Researcher: An arginine stands out from a helix of the target, fungal tubulin-specific chaperone A, where a nanobody binder meets it. Both chains are numbered sequentially, without antibody numbering.

The target is: MPSPSPLVIATGAVNRLLKEEASYHKELLAQEAEAKAQEEKIKSGQDDEDGNATYILKQHKMVVEQTRAVFKPLRDRINQAVEKLEDLVASEEKTGNASAEELANAKAALEKAKTEEI

The starting nanobody is: QVQLQESGGGLVQAGGSLRLSCAASGSTFRIFDMGWYRQAPGKQREFVAISIDGDTEYAGSVKGRFTISRDNAKNTVYLQMNSLEPEDTAVYYCNVGVAGVEYWGQGTQVTVSA

The predicted pose of the binder on its target:
């Protein structure tokens, strides 16, 4: 079996990083919903008997902030992977060495990266 | 920073089974991206299986024989390898992605005898 080309490897790197980013966004939405639900309990007076409701809200908010911190470094890595893939696509279009399928997959990954930028 | 500890490798006869484990520690962020690669002598490292947020993918050569799974509470990924063949002989590497950074285990040897 031939080894994967640099183009195929770089395409996979972009797609993998985009999946990671999507997963963290989904996690963040769930965490934000949990924090909102805890705020609503406090506003409605559904405190527990030992007064922990505000402490629990603080914990939810800390988790939200921790997850929010992932996106800057992750987007930087995505941008680096995208730039590398763009360079490889340009090089392969000049030389004609890559298959049509490999080039199509690479361009699809670049388009996905552009449309999923948040 | 992130540390990976692999286990479960060894010597097994063709047709046998092994289960590899890889535990990740030291991550500040939730780990969604865990997988397995392998490298046979004289060959390049090749993809085996990956789990990203519950979605799984397999190399064609192992599909139907290997199963990736994970225990999120332990930050541990597993590779159940069934119907092993001599061509599965390789060093198996755990690979984890966290915030766009890849981490690799030291590898565990799997040897499948005829």
């Amino acid at each position: 079996m031939p080894s994967p080309s640099p183009l195929v490897i770089a395409t996979g790197a972009v797609n993998r990083l985009l999946k990671e980013e999507a997963s963290y966004h989904k996690e963040l939405l769930a965490q934000e919903a949990e924090a909102k639900a805890q705020e609503e309990k406090i506003k409605s007076g559904q405190d527990d008997e030992d007064g922990n409701a505000t402490y629990i809200l603080k914990q939810h908010k800390m988790v939200v902030e921790q997850t929010r911190a992932v996106f800057k470094p992750l987007r930087d890595r995505i941008n680096q992977a995208v730039e590398k893939l763009e360079d490889l696509v340009a090089s392969e279009e000049k030389t004609g060495n890559a298959s049509a399928e490999e080039l199509a997959n690479a361009k699809a990954a670049l388009e996905k990266a552009k449309t999923e930028e948040i | 920073q992130v540390q990976l500890q692999e286990s479960g490798g060894g010597l097994v006869q063709a047709g046998g089974s092994l289960r590899l484990s890889c535990a990740a520690s030291g991550s500040t962020f939730r780990i969604f991206d865990m997988g397995w690669y392998r490298q046979a002598p004289g060959k390049q490292r090749e993809f085996v299986a990956i789990s990203i947020d519950g979605d799984t993918e397999y190399a064609g050569s192992v599909k139907g024989r290997f199963t990736i799974s994970r225990d999120n509470a332990k930050n541990t990924v597993y590779l159940q390898m069934n119907s092993l063949e001599p061509e599965d002989t390789a060093v198996y590497y755990c690979n984890v992605g966290v915030a766009g950074v890849e981490y690799w285990g030291q590898g565990t040897q799997v040897t499948v005898s005829a």

What surrounds that arginine?

Modeller: Target Arg16 pairs with binder Asp33 and Glu102 and hydrogen-bonds to binder Asn95. Further along, binder CDR2 meets target Lys19, Ser23 and Lys26, while CDR1 covers target Tyr24 and Glu27. All structures and effects on binding here come from computation, not experiment.

Researcher: The first mutant has the binder changes F29V and I50Y. Phe29 in CDR1 rests on target Tyr24, Ala69 and Val70, and Ile50 in CDR2 on target Arg16. What happens?

Modeller: The modelled interaction gets stronger, making this the incumbent, the design to beat. Val29 lies against target Tyr24, Gln66 and Val70, while Tyr50 keeps the arginine contact and hydrogen-bonds to target Lys19. Binder Ala99 gains contacts with target Glu20 and Val70, though Glu102 loses its salt bridge. Neither change can be credited alone.

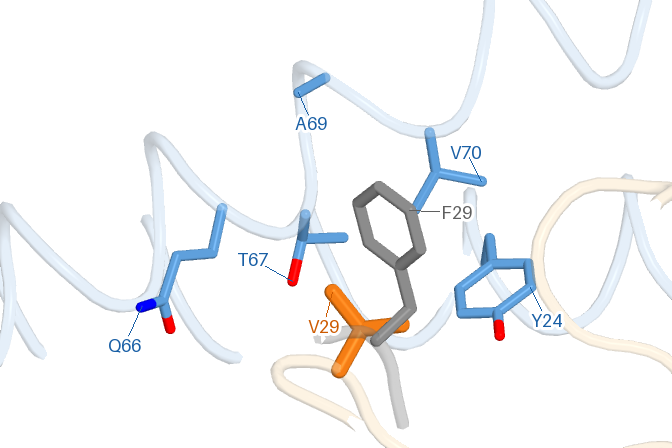
F29V near target Tyr24, Gln66 and Val70, with the old side chain gray, the new one orange and target residues blue. In every panel, a dashed line is a polar contact in that particular model; some don't hold up in repeat predictions, and the text doesn't count them.

Researcher: What about Y50I, G97L and E102F? Tyr50 touches target Arg16 and Lys19. In CDR3, Gly97 grazes target Glu20 and Glu102 has no lasting partner.

Modeller: This mutant strengthens the modelled interaction and becomes the incumbent, with Ile50 restored. The pose shifts, Leu97 settling on target Arg16, Leu17 and Glu20, and Phe102 on Ala13, Arg16 and Leu17. Together they probably bury a nonpolar patch that includes the carbon stems of the charged residues.

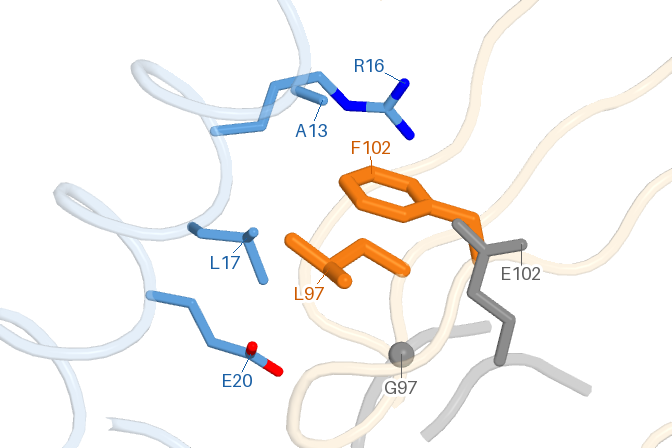
G97L and E102F with target Ala13, Arg16, Leu17 and Glu20.

Researcher: Take D33E with V101W. Asp33 in CDR1 forms a salt bridge with target Arg16, and Val101 in CDR3 brushes target Arg77.

Modeller: The modelled interaction gets much weaker. Glu33 keeps the bridge and Trp101 leans on Arg77, but binder Tyr37 and Ile50 lose target Arg16, and Ile52 loses target Lys19. The longer acid or the large ring may disturb the fit.

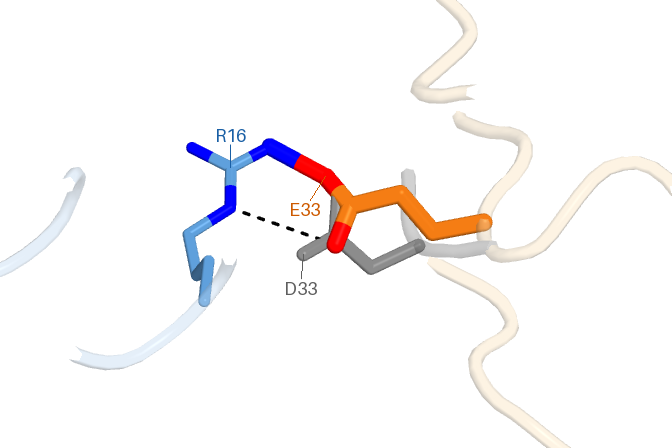
D33E beside target Arg16.

Researcher: And V29M alone? In the incumbent, Val29 only skims target Tyr24.

Modeller: The modelled interaction is essentially unchanged, so Val29 stays. Methionine reaches target Tyr24 and Gln66, but the extra contact brings no clear benefit, perhaps because confining a flexible side chain has a cost.

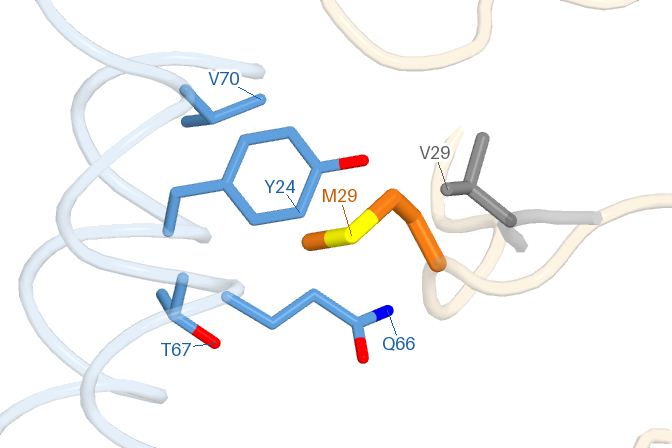
V29M with target Tyr24, Gln66, Thr67 and Val70.

Researcher: Next comes F32R with V101L. Phe32 in CDR1 covers target Lys19, Glu20 and Ser23, and Val101 lightly touches target Arg77.

Modeller: Here the modelled interaction weakens sharply. Arg32 contacts target Ser23 and pairs with Glu27, while Leu101 rests on Arg77. An exposed salt bridge may be a poor substitute for a ring against the helix, though Leu101 could contribute to the loss.

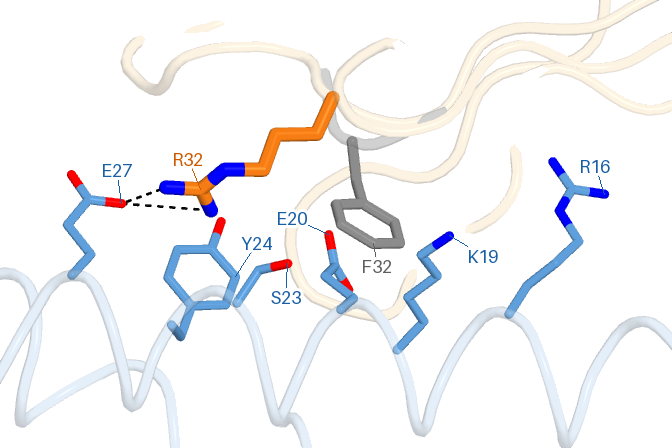
F32R with target Lys19, Glu20, Ser23 and Glu27.

Researcher: How does V29P, F32Y and V101T fare? The old residues are the same, with Val29 by target Tyr24, Phe32 on the helix and Val101 by target Arg77.

Modeller: The modelled interaction holds about level, and the incumbent remains. Pro29 contacts target Tyr24 and Val70. Tyr32 lies along target Ser23, Tyr24 and Glu27, hydrogen-bonding to the glutamate, and Thr101 stays marginal. Keeping a ring at position 32 seems tolerated, although the changes could offset one another.

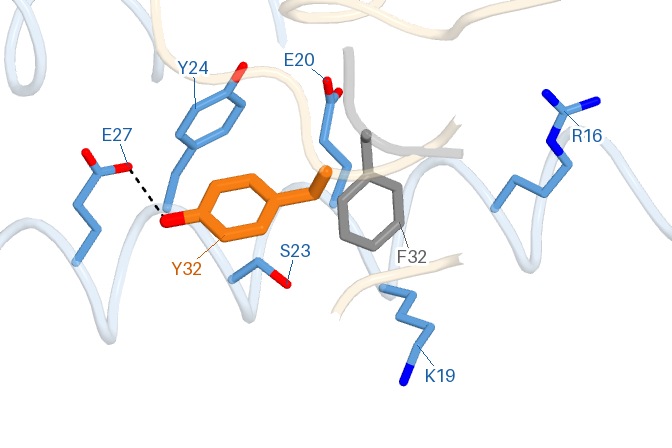
F32Y with target Ser23, Tyr24 and Glu27.

Researcher: Consider V96D and L97G in CDR3. Val96 hardly reaches target Arg16, while Leu97 sits on target Arg16, Leu17 and Glu20.

Modeller: A far weaker modelled interaction results, in a different pose. Asp96 only grazes target Glu20 and Tyr24, and Gly97 only Glu20. Removing the leucine probably uncovers the nonpolar patch, and an added acid near Glu20 may compound that.

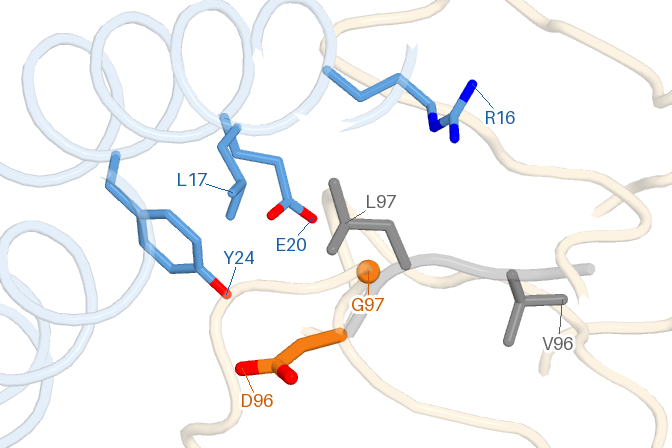
L97G and V96D with target Arg16, Leu17, Glu20 and Tyr24.

Researcher: What of R30S with G100K? Arg30 in CDR1 hydrogen-bonds to target Ser23 and pairs with Glu27. The backbone of Gly100 in CDR3 hydrogen-bonds to target Glu20.

Modeller: The modelled interaction gets much weaker, with no reliable placement of the binder and so no new contacts to read. Glycine permits tight turns and close backbone approach, which lysine might prevent, but the loss of Arg30 could also matter.

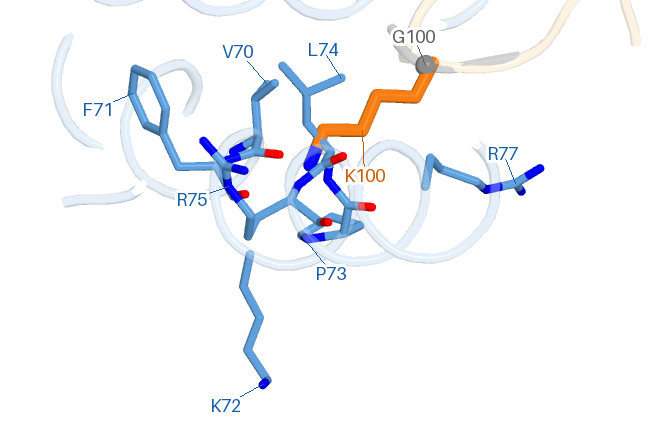
G100K, laid onto the earlier design's pose, near target Val70, Pro73, Leu74 and Arg77.

Researcher: Suppose the changes are D33A and F102V. Asp33 pairs with target Arg16, and Phe102 covers target Ala13, Arg16 and Leu17.

Modeller: That mutant weakens the modelled interaction. Neither smaller residue holds a steady contact, and the pose shifts. Binder Phe47 and Glu57 pick up target Arg16 as Tyr37, Asn95 and Leu97 let go. The substitute partners apparently do not make up the loss.

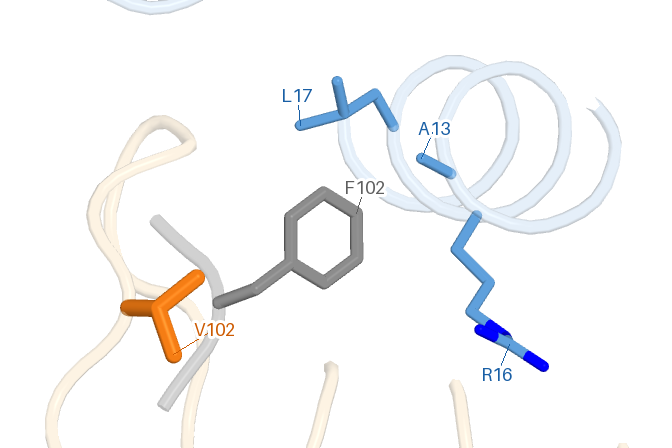
F102V with target Ala13, Arg16 and Leu17.

Researcher: And R30Y with V96W? Arg30 engages target Ser23 and Glu27, and Val96 is at the fringe of target Arg16.

Modeller: The modelled interaction comes out weaker. Tyr30 makes a backbone hydrogen bond with target Tyr24 but leaves Glu27, and Trp96 finds no consistent partner. Both rings seem to add bulk without useful packing.

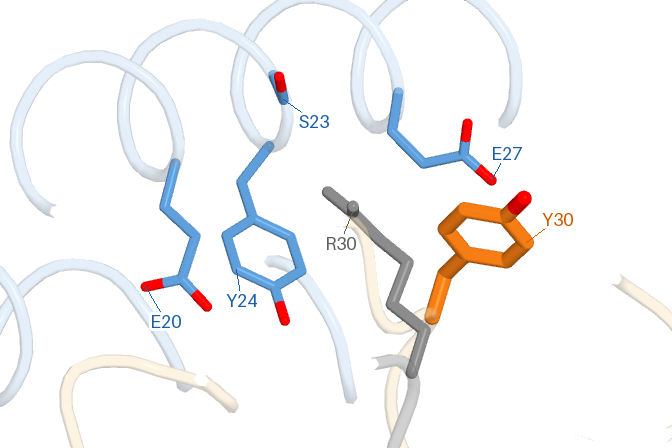
R30Y with target Ser23, Tyr24 and Glu27.

Researcher: Now CDR3 takes L97E, V101F and F102L. Leu97 and Phe102 share the patch around target Arg16 and Leu17, with Val101 just touching target Arg77.

Modeller: The modelled interaction weakens greatly. Glu97 still touches target Leu17 and pairs with Arg77, but sits close to the like-charged Glu20. Phe101 meets target Pro73, Leu102 merely skims Arg77, and binder Asp33 and Asn95 lose their bonds to Arg16. Charge repulsion and lost nonpolar cover are both plausible causes.

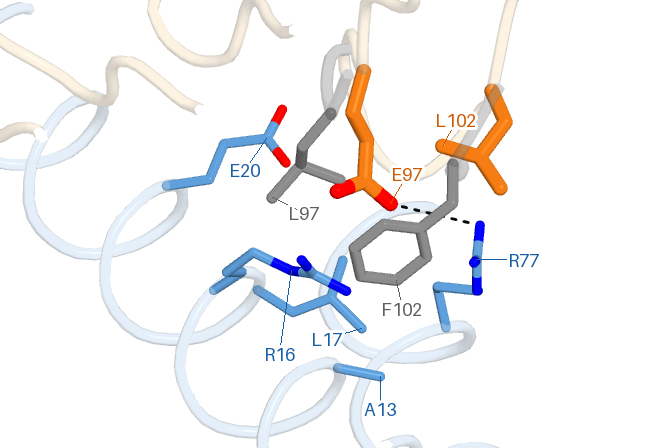
L97E and F102L with target Ala13, Arg16, Leu17, Glu20 and Arg77.

Researcher: What do N95W and G100L do? Asn95 in CDR3 hydrogen-bonds to target Arg16, and the Gly100 backbone to target Glu20.

Modeller: They leave the modelled interaction far weaker, without a trustworthy pose. Either enlargement could crowd a close approach to the helix, but there are no contacts to confirm that.

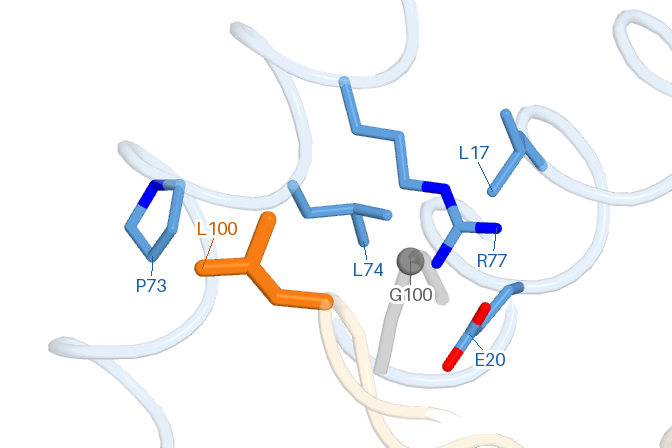
G100L near target Leu17, Glu20, Leu74 and Arg77.

Researcher: Then R30V by itself, replacing the arginine that bonds to target Ser23 and Glu27?

Modeller: The modelled interaction gets stronger, and this mutant takes over as the incumbent. Val30 packs against target Glu27 and makes a backbone hydrogen bond with Tyr24. Tyr30 had that bond too, so compact packing is the likelier advantage. The salt bridge is dispensable, perhaps because water competes for such exposed charges.

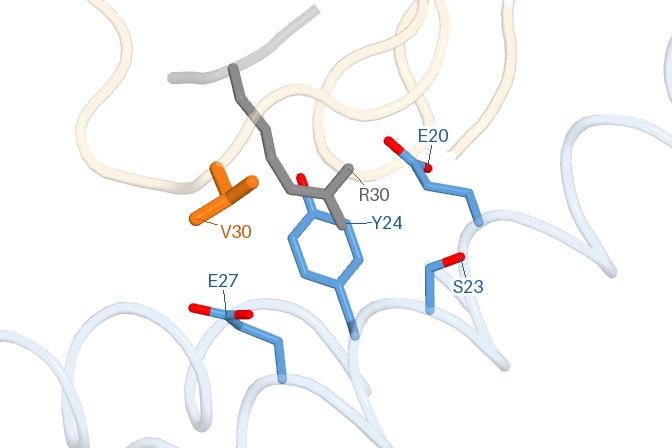
R30V with target Ser23, Tyr24 and Glu27.

Researcher: How about L97I with F102V? Leu97 contacts target Arg16, Leu17 and Glu20, and Phe102 target Ala13, Arg16 and Leu17.

Modeller: The modelled interaction becomes much weaker. Ile97 keeps Arg16 and Glu20 but misses Leu17, and Val102 has no stable contact. Both new side chains branch close to the backbone and probably lack the reach to cover the patch.

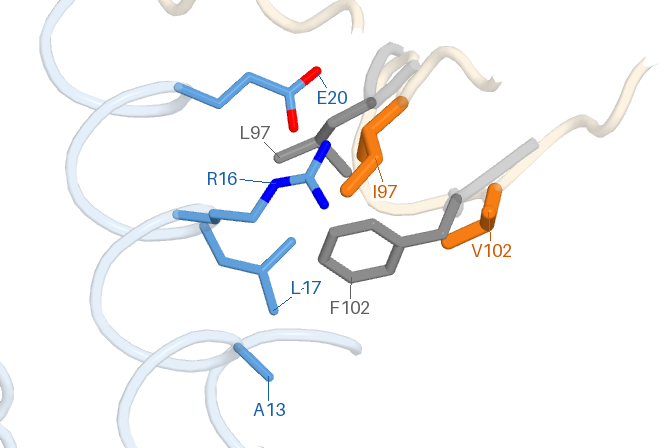
L97I and F102V with target Ala13, Arg16, Leu17 and Glu20.

Researcher: Take N95Y alone, where Asn95 hydrogen-bonds to target Arg16.

Modeller: It gives a weaker modelled interaction. Tyr95 both bonds to the arginine and packs against it, yet binder Tyr37 loses its own bond there, and Phe102 comes off target Ala13 and Leu17. The ring appears to gain contact by displacing its neighbours.

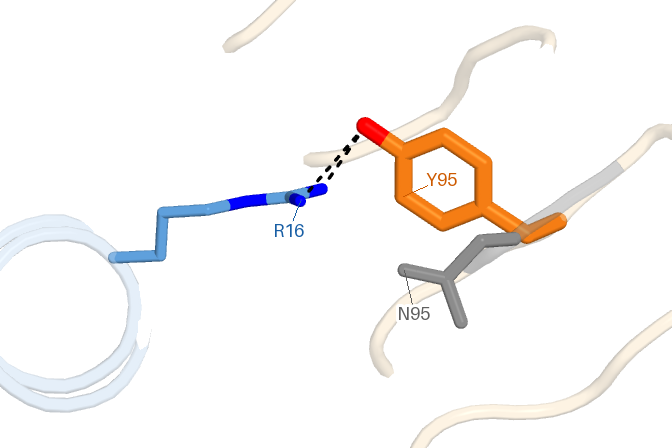
N95Y beside target Arg16.

Researcher: In CDR1, what about V30F, F32K and D33N? Val30 meets target Tyr24 and Glu27, Phe32 now lies on target Ser23, Tyr24 and Glu27, and Asp33 pairs with target Arg16.

Modeller: The modelled interaction is far weaker, and no dependable pose emerges. The mutant adds bulk at 30, removes the ring at 32 and neutralizes 33, and any of these could be responsible.

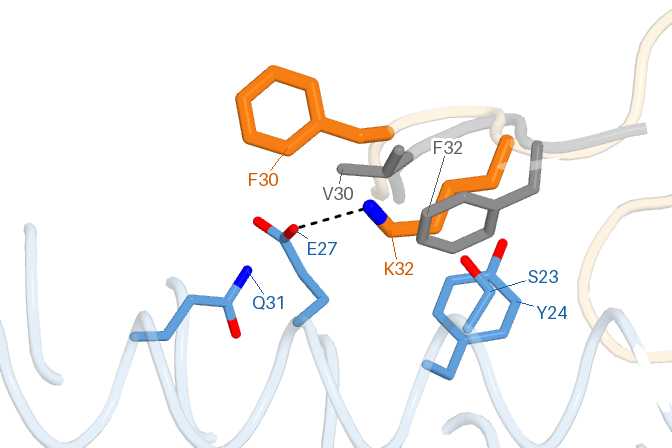
F32K and V30F near target Ser23, Tyr24, Glu27 and Gln31.

Researcher: And N95S, L97V and V101L? Asn95 bonds to target Arg16, Leu97 spans target Arg16, Leu17 and Glu20, and Val101 brushes target Arg77.

Modeller: This weakens the modelled interaction substantially. Ser95 has no regular partner, and Val97 scarcely reaches Arg16 and Glu20. Leu101 does rest on Arg77, but that seems small compensation for shortening the side chains around Arg16.

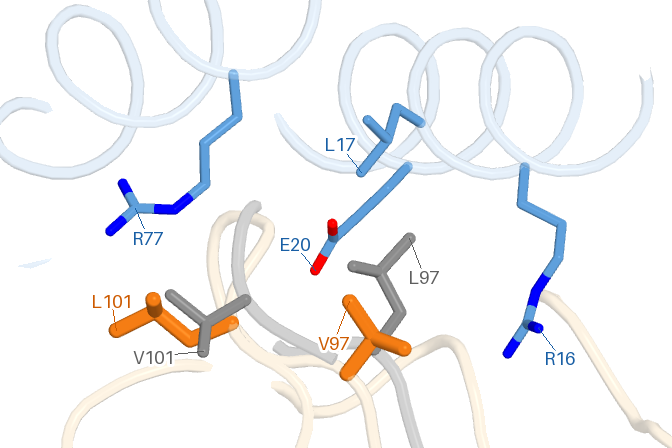
L97V and V101L with target Arg16, Leu17, Glu20 and Arg77.

Researcher: What happens with D33G and G100I? Asp33 holds the salt bridge to target Arg16, and Gly100 the backbone bond to target Glu20.

Modeller: The modelled interaction gets much weaker, and the binder's placement is uncertain. Every mutant replacing Gly100 behaves this way, suggesting little room there, although each carries another change as well.

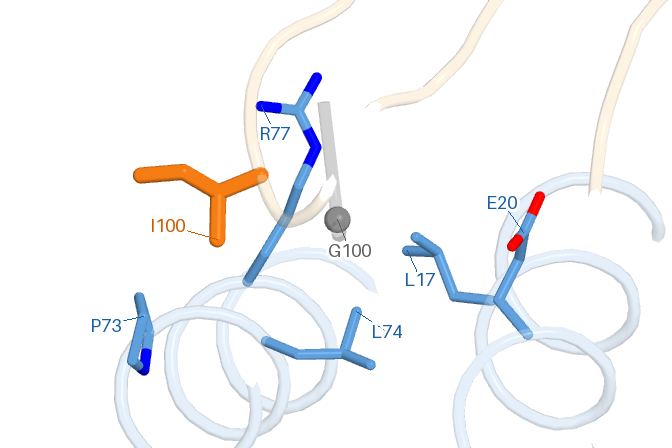
G100I near target Leu17, Glu20, Leu74 and Arg77.

Researcher: Which design comes out best overall?

Modeller: The incumbent established by R30V, which also carries F29V, G97L and E102F. Its modelled interaction is far stronger than the start's, and its interface is confidently predicted.

Its sequence is: QVQLQESGGGLVQAGGSLRLSCAASGSTVVIFDMGWYRQAPGKQREFVAISIDGDTEYAGSVKGRFTISRDNAKNTVYLQMNSLEPEDTAVYYCNVLVAGVFYWGQGTQVTVSA

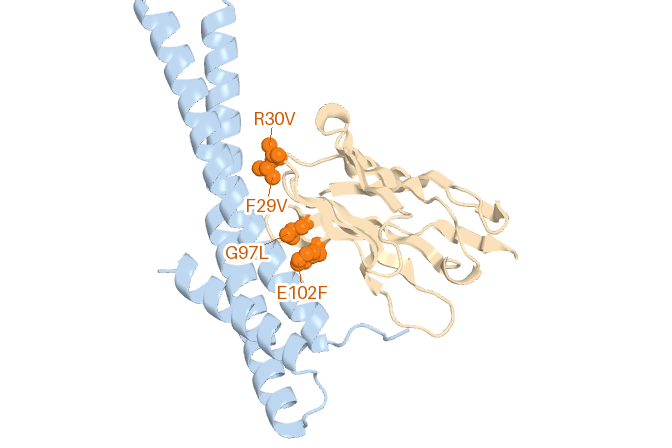
The final complex, with the target pale blue, the binder pale orange and side chains that differ from the start as orange spheres.

Researcher: So what does this target want from a binder?

Modeller: The predictions favor surrounding target Arg16 with short polar partners, binder Asp33 and Asn95, supported by Tyr37 and Ile50. Beside them they favor nonpolar side chains with enough reach, Leu97 and Phe102, to cover the patch around target Leu17. Binder Ala99 and Gly100 present their backbone to target Glu20.

Further along the helix, they favor a compact valine at binder position 30 and an aromatic ring at 32, while 29 accepts several nonpolar residues. Binder Asp53 and Asp55 complement target Lys26 and Lys19, though no mutant tests them.

The things to avoid, inferred mostly from combined changes, are bulk at binder positions 95 and 100, altering Asp33, shrinking 97 or 102, and putting charge at 32 or 97. Enlarging 101 to reach target Arg77 shows no predicted benefit, and an extra contact is unlikely to help if it disturbs the packing around Arg16.